Side-chain replacements in an antibody Fv against Death-on-curing protein

The site on Death-on-curing protein from Pseudomonadota posed a problem of mixed chemistry. Its largely helical surface interleaved aliphatic and aromatic side chains with arginines and acids, so a binder had to cover greasy patches without stranding charged groups away from water.

Target sequence: MSSWRWIRADLVYAVHEIQLARHGGLDGIRDKNAVESALARPEQLDAYGNPKPDTADLAAAYAYGFARNHGFSDGNKRTAWVIARVFLADNGLSLQFSEIDAIHTMESVANGSLEEKQLADWFRQRIV

Starting Fv: VH: QVQLVQSGAEVKKPGASVKVSCKASGYTFTDYFIHWVRQAPGQGLEWVGWINPDNGNTFYAQKFRGRVTMTRDTSISTAYMELSRLRSDDTAVYYCARDLDSFDVPSMVLDPWGRGTLVTVSS VL: QAVLTQPPSVSGAPGQRVTISCTGSSSDIVFILGAHWYQQLPGTAPKLLIYENNKRASGVPDRFSGSKSGTSASLAITGLQAEDEADYYCQSFLLLSALLVFGGGTQLTVL

The two are predicted to dock like this:
Amino acid sequence: MSSWRWIRADLVYAVHEIQLARHGGLDGIRDKNAVESALARPEQLDAYGNPKPDTADLAAAYAYGFARNHGFSDGNKRTAWVIARVFLADNGLSLQFSEIDAIHTMESVANGSLEEKQLADWFRQRIV
Amino acid sequence: QVQLVQSGAEVKKPGASVKVSCKASGYTFTDYFIHWVRQAPGQGLEWVGWINPDNGNTFYAQKFRGRVTMTRDTSISTAYMELSRLRSDDTAVYYCARDLDSFDVPSMVLDPWGRGTLVTVSS
Amino acid sequence: QAVLTQPPSVSGAPGQRVTISCTGSSSDIVFILGAHWYQQLPGTAPKLLIYENNKRASGVPDRFSGSKSGTSASLAITGLQAEDEADYYCQSFLLLSALLVFGGGTQLTVL
């Protein structure tokens, strides 16, 4: 089967609202276009990518896009992580990782020291 | 070790209010949500709502909106649930439970639970 | 609003395997953040058994396992023991409505 269960926009907004409730961060969406762009990229990779992306590439595209696009005033890293986790789980995949490793990895994505391809390799090594 | 210690049983008349406490220990109180869940005698679990102890934000299940207030005191690591205008069908054990918050666990998984506080509403 | 439906009771003999089902109403996102399972022994508070469909909480024996398929989740108990006699609840978080919901509970009897 070549079609994946993709992340919906309403799910992203709902995940973000929970992160705001937890952290008490700044209200609202800063840039709807940035959110839509982060949602579209994995689907574009699957449609036009050469070589064709695997699930690790797609999860990384979600996490990288949301962590870097600043579509929300606050909570972008954790939203990015949850969205990537939901994508993998909804497509029948399990991820094995340590909490500390995941936190450091997402911090590296957010500060620019880890690139999308490196993040894909990180996911690929931990998908079981 | 992580513990949630709840206040003792309460007996109330219809129309009164009750305030149940939940004292946390063994972890950083402000890092995790506290949920309240009730269980009427012989019945299942019913979620009441949550509070974020860091900022005091709350969210209540629709059934309880207007009658429940959740608060906390971070200086003593204690969460509170107050239910007003009590009715006989509010008789239940009220549990507090910690949201298991980490990157490897999604939000809204409850561990551990307090032992529960029986609230009896009788005329 | 979403409902999680469990059978009211199940039973099994010691050493056997039982399963407990938990089925969500038709919704695109039931169990999207995972299905979770709690054990409630008589007279006690609930205890986390399984989270995120198939992960065991600390101290839970490997004879307890979970799975999910679409809007349905299952808890399996193998090597059934008398101490497993309890009520079992599935739980989901309904992301779009921001509601935490429990199934109605299943009473497991060990014959």

All structures and effects on binding here were computed, and none was tested experimentally. Numbering is sequential along each chain and follows no antibody scheme. Binder residues are marked VH or VL, and each mutant was compared with the template, meaning the best design up to that point.

1. The first replacement was N to L at position 55 of VH, in CDR-H2, where the asparagine only grazed target R22, H23 and G24. In predicted binding, this was an improvement over the start, and the mutant became the template. The leucine still made only light contact, but reached target L20 and A21 as well. A nonpolar side chain may have suited this rim, though such faint contacts explained little.

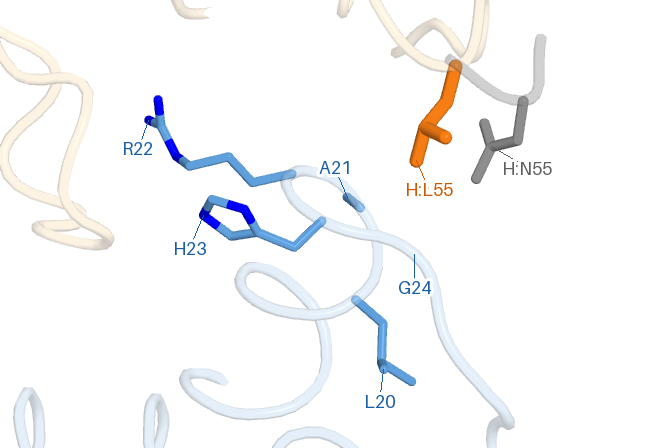
VH N to L at position 55 beside target L20, A21, R22, H23 and G24, with the old side chain gray, the new one orange and target residues blue. Here and below, any dashes link polar atoms that lie close in one sampled model; the text counts only contacts that most of the models share.

2. Two CDR-H3 replacements came together, F to W at position 103 and V to F at position 105 of VH. VH F103 had rested against target W81, E99, A102 and I103, with a backbone hydrogen bond to that glutamate, while VH V105 lay against target R85. The predicted outcome was a gain of affinity, and both were kept. VH W103 retained the packing partners and made its backbone hydrogen bond to target H23 instead, and VH F105 covered target V82, R85 and V86. Larger side chains probably buried more surface, but neither could be credited alone.

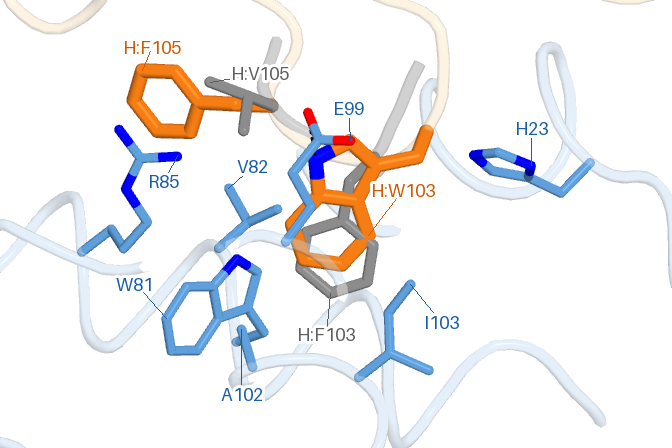
VH F to W at position 103 and V to F at position 105, with target H23, W81, V82, R85, E99, A102 and I103.

3. In CDR-L3, L to M at position 95 of VL replaced a leucine nestled against target L11, A14 and V15. The computed verdict was detrimental, so the leucine stayed. Methionine kept target L11 but traded the other partners for target V86. The branched leucine apparently fitted that helix face better than a flexible, unbranched chain.

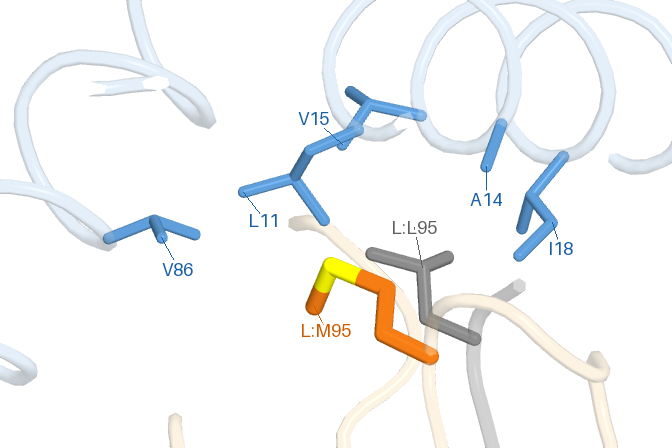
VL L to M at position 95, with target L11, A14, V15, I18 and V86.

4. D to G at position 104 of VH removed a CDR-H3 aspartate that hydrogen-bonded to target W81. With this replacement, modelled affinity was conserved, and the template was unchanged. The glycine made a backbone hydrogen bond to target Q19. Elsewhere, VH W50 packed against target R22, VH D101 formed a salt bridge with it, and VH W103 met target R78, while VH N52 lost its bond to the backbone of target A21. Gains and losses may have cancelled.

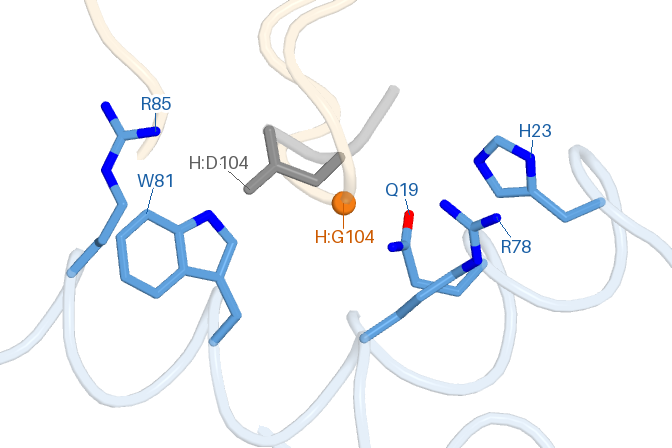
VH D to G at position 104, with target Q19, H23, R78, W81 and R85.

5. N to F at position 52 of VH replaced a CDR-H2 amide that hydrogen-bonded to the backbone of target A21 and R22. Predicted affinity went down sharply, and the mutant was dropped. The ring leaned on target R22 but could not supply those bonds, and VH P106 lost contact with target V82. This spot seemed to suit a small polar group far better than a bulky hydrophobe.

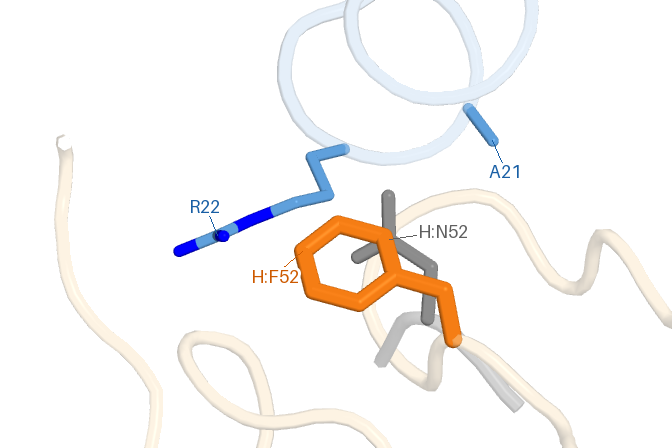
VH N to F at position 52, with target A21 and R22.

6. D to E at position 99 of VH lengthened a CDR-H3 acid that formed a salt bridge with target R22. For modelled binding, this was a step forward, and it entered the template. The bridge persisted, VH F33 and VH L55 settled against target H23, and VH W50 met target R22, although VH N52 lost its bond to target A21. The extra methylene may have let the ion pair hold while its neighbours packed more closely.

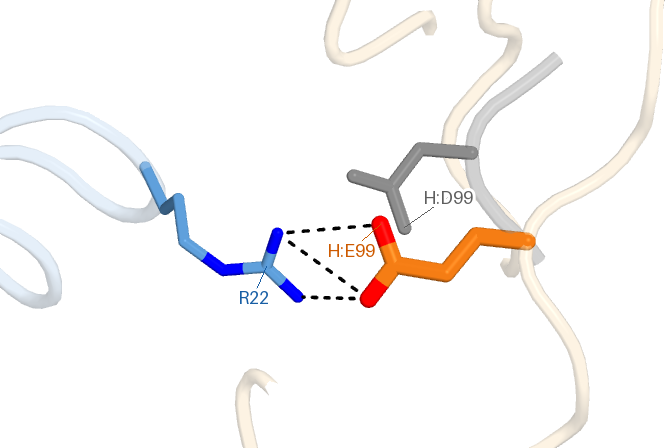
VH D to E at position 99, with target R22.

7. P to L at position 106 of VH replaced a CDR-H3 proline lying against target Q19, R22 and V82. The prediction was essentially no change in affinity, so the template kept proline. Leucine exchanged target Q19 for I18, while VH D104 lost its packing and salt bridge with target R78 and VH W50 left target A21. Those losses plausibly offset the new hydrophobic contact.

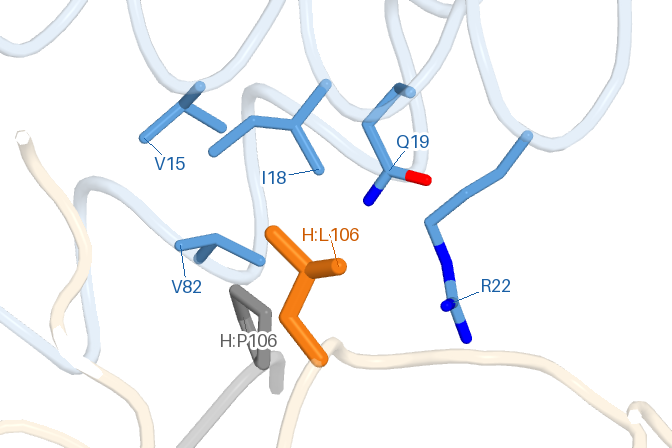
VH P to L at position 106, with target V15, I18, Q19, R22 and V82.

8. P to F at position 53 of VH altered a CDR-H2 residue with no persistent target contact. The replacement was computed to be inconsequential and was not kept. Phenylalanine found no lasting partner either, so its added surface presumably went unused.

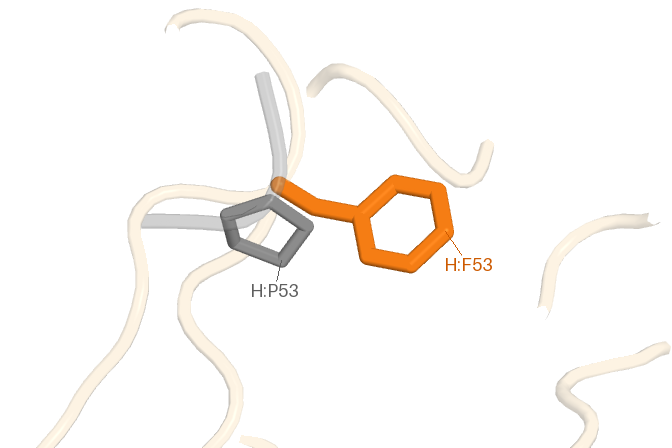
VH P to F at position 53, with no target residue near enough to draw.

9. This mutant combined D to G at position 104 and P to L at position 106 of VH. In the template, the aspartate had packed and formed a salt bridge with target R78 and made a backbone hydrogen bond to target Q19, while the proline touched target Q19, R22 and V82. Introduced together, the replacements improved predicted affinity, and both were carried forward. VH G104 kept the backbone bond, and VH L106 added target I18 to the proline's partners. VH W103 gained backbone hydrogen bonds to target H23 and R78 and packed against the latter. Meanwhile VH F105 left target V82 and R85, and VL E52 lost its salt bridge to target R85. Neither replacement had helped alone, though glycine was tried on an earlier template. Together they may have freed the loop to reseat itself.

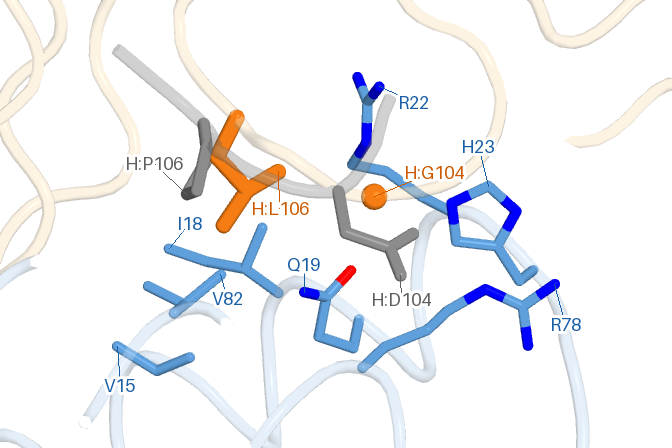
VH D to G at position 104 and P to L at position 106, with target V15, I18, Q19, R22, H23, R78 and V82.

10. F to G at position 105 of VH removed a ring that by then lay against target W81, F97, E99, A102 and I103. Predicted affinity stayed about the same, and the template kept phenylalanine. Glycine merely brushed target W81 and V82, and VL I32 lost target A89 and D90, but VH S102 and VH W103 gained hydrogen bonds to target E99. These polar contacts may have compensated for the missing ring.

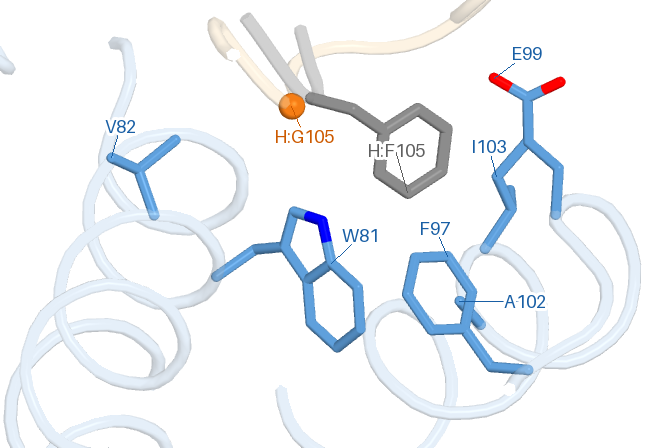
VH F to G at position 105, with target W81, V82, F97, E99, A102 and I103.

11. W to A at position 103 of VH replaced a residue that contacted target R78, W81, I103 and M106 and made backbone hydrogen bonds to target H23 and R78. The modelled effect was detrimental, and tryptophan stayed. Alanine touched target E99 and I103 and, along with VH S102, hydrogen-bonded to that glutamate. VH F105 also lost target I103. Here the new polar contacts apparently could not make up for the indole's packing.

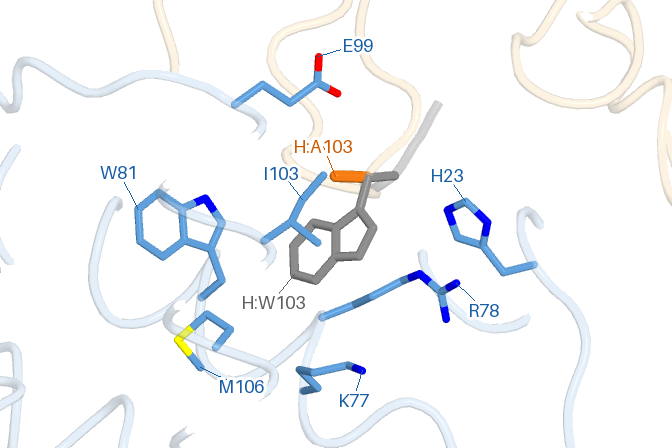
VH W to A at position 103, with target H23, K77, R78, W81, E99, I103 and M106.

12. S to T at position 102 of VH added a methyl group to a CDR-H3 serine that skimmed target H23. Expected affinity was conserved, and the template stood. Threonine made no consistent target contact, suggesting that neither side chain contributed much in this loop arrangement.

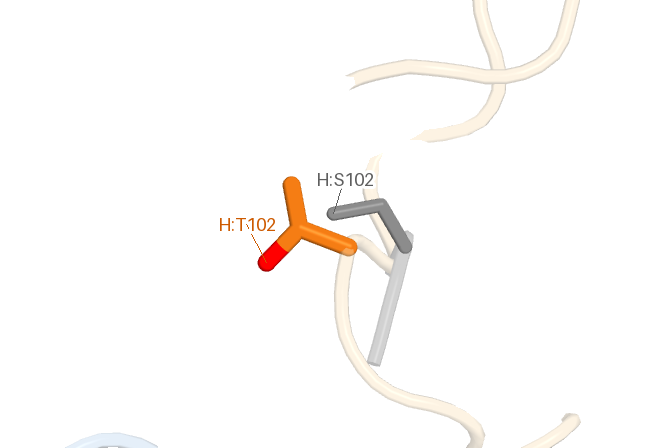
VH S to T at position 102, with no target residue near enough to draw.

13. N to H at position 57 came with E to Q at position 99, both in VH. The CDR-H2 asparagine had hydrogen-bonded to the backbone of target A21 and R22, and the glutamate had paired with that arginine's charge. Predicted affinity fell steeply, and neither was kept. VH H57 bonded only to target A21, VH Q99 hardly reached target R22, and packing was lost at target Q19, H23 and V86. Losing the salt bridge was a likely cause, but the histidine's share could not be separated.

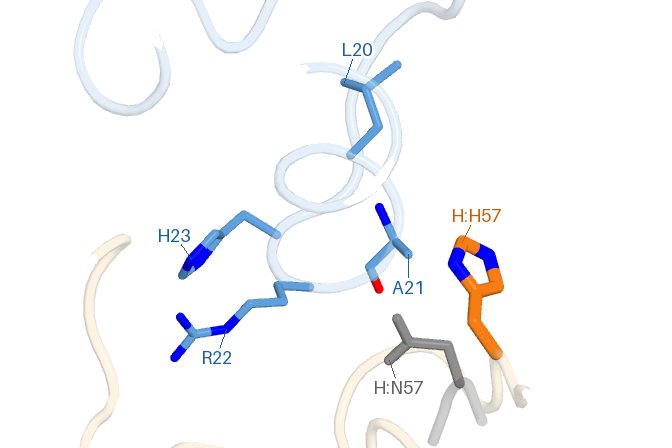
VH N to H at position 57, with target L20, A21, R22 and H23.

14. N to D at position 52 was paired with E to D at position 99, again in VH. Both old residues had held target R22, the asparagine through a hydrogen bond to its backbone and the glutamate through a salt bridge. In computed binding, this was neither a gain nor a loss, and the template remained. VH D99 kept the bridge, VH D52 only grazed the arginine, and VH N57 lost its bond to it. VH F33 and VH L55 slipped off target H23. The retained charge may have limited the cost, but the contacts did not explain the tie, given the earlier preference for glutamate.

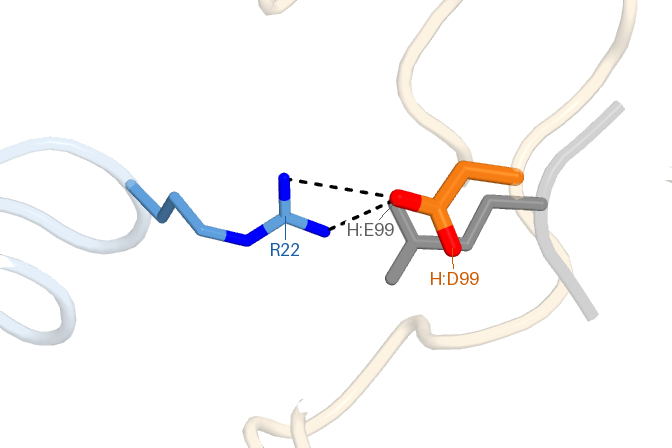
VH E to D at position 99, with target R22.

15. L to V at position 106 of VH accompanied L to F at position 33 of VL, in CDR-L1. VH L106 had lain against target I18, Q19, R22 and V82, while VL L33 lightly touched target V82, R85 and V86. The predicted outcome was a loss of affinity, and the mutant was set aside. VL F33 packed against target V82 and V86, but VH V106 made only glancing contacts. CDR-H3 exchanged its backbone hydrogen bonds to target Q19, H23 and R78 for bonds to target E99. Valine may have been too short, or the new ring may have displaced the loop.

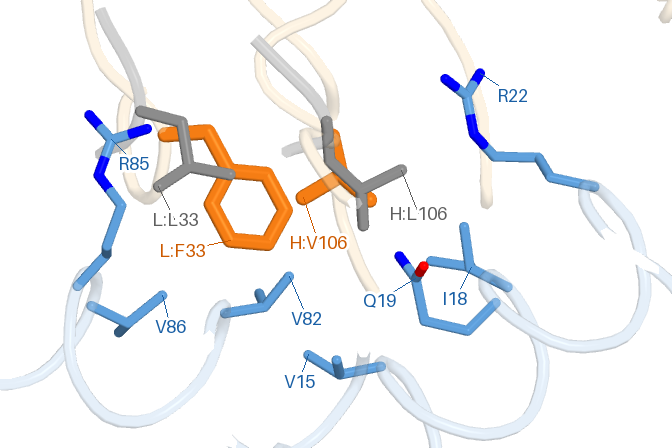
VH L to V at position 106 and VL L to F at position 33, with target V15, I18, Q19, R22, V82, R85 and V86.

The best design overall was mutant 9, carrying VH L55, E99, W103, G104, F105 and L106 with VL unchanged. It was predicted to bind far better than the start, and its interface was modelled with confidence.

Final Fv: VH: QVQLVQSGAEVKKPGASVKVSCKASGYTFTDYFIHWVRQAPGQGLEWVGWINPDLGNTFYAQKFRGRVTMTRDTSISTAYMELSRLRSDDTAVYYCARELDSWGFLSMVLDPWGRGTLVTVSS VL: QAVLTQPPSVSGAPGQRVTISCTGSSSDIVFILGAHWYQQLPGTAPKLLIYENNKRASGVPDRFSGSKSGTSASLAITGLQAEDEADYYCQSFLLLSALLVFGGGTQLTVL

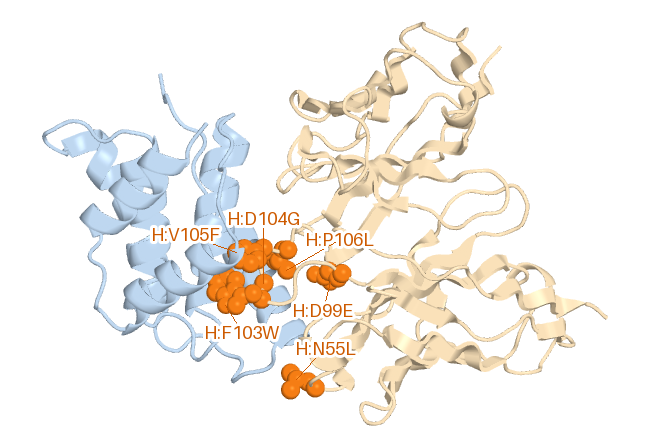
The whole final complex, with the target pale blue, the binder pale orange and side chains that differ from the start as orange spheres.

The predictions favored a binder that surrounded target R22, with an acid at VH 99, preferably glutamate, and small polar side chains such as asparagine at VH 52 and 57 facing the target backbone. They also favored leucine at VH 55 beside target H23, a large aromatic at VH 103 against target R78, W81, I103 and M106, and glycine at VH 104 together with leucine at VH 106. Leucine at VL 95 suited the patch at target L11 and V15. VH 53, 102 and 105 tolerated the replacements tried. The changes to avoid, by these estimates, were a bulky ring at VH 52, truncation at VH 103, methionine at VL 95, and the pairings of VH H57 with VH Q99 and of VH V106 with VL F33.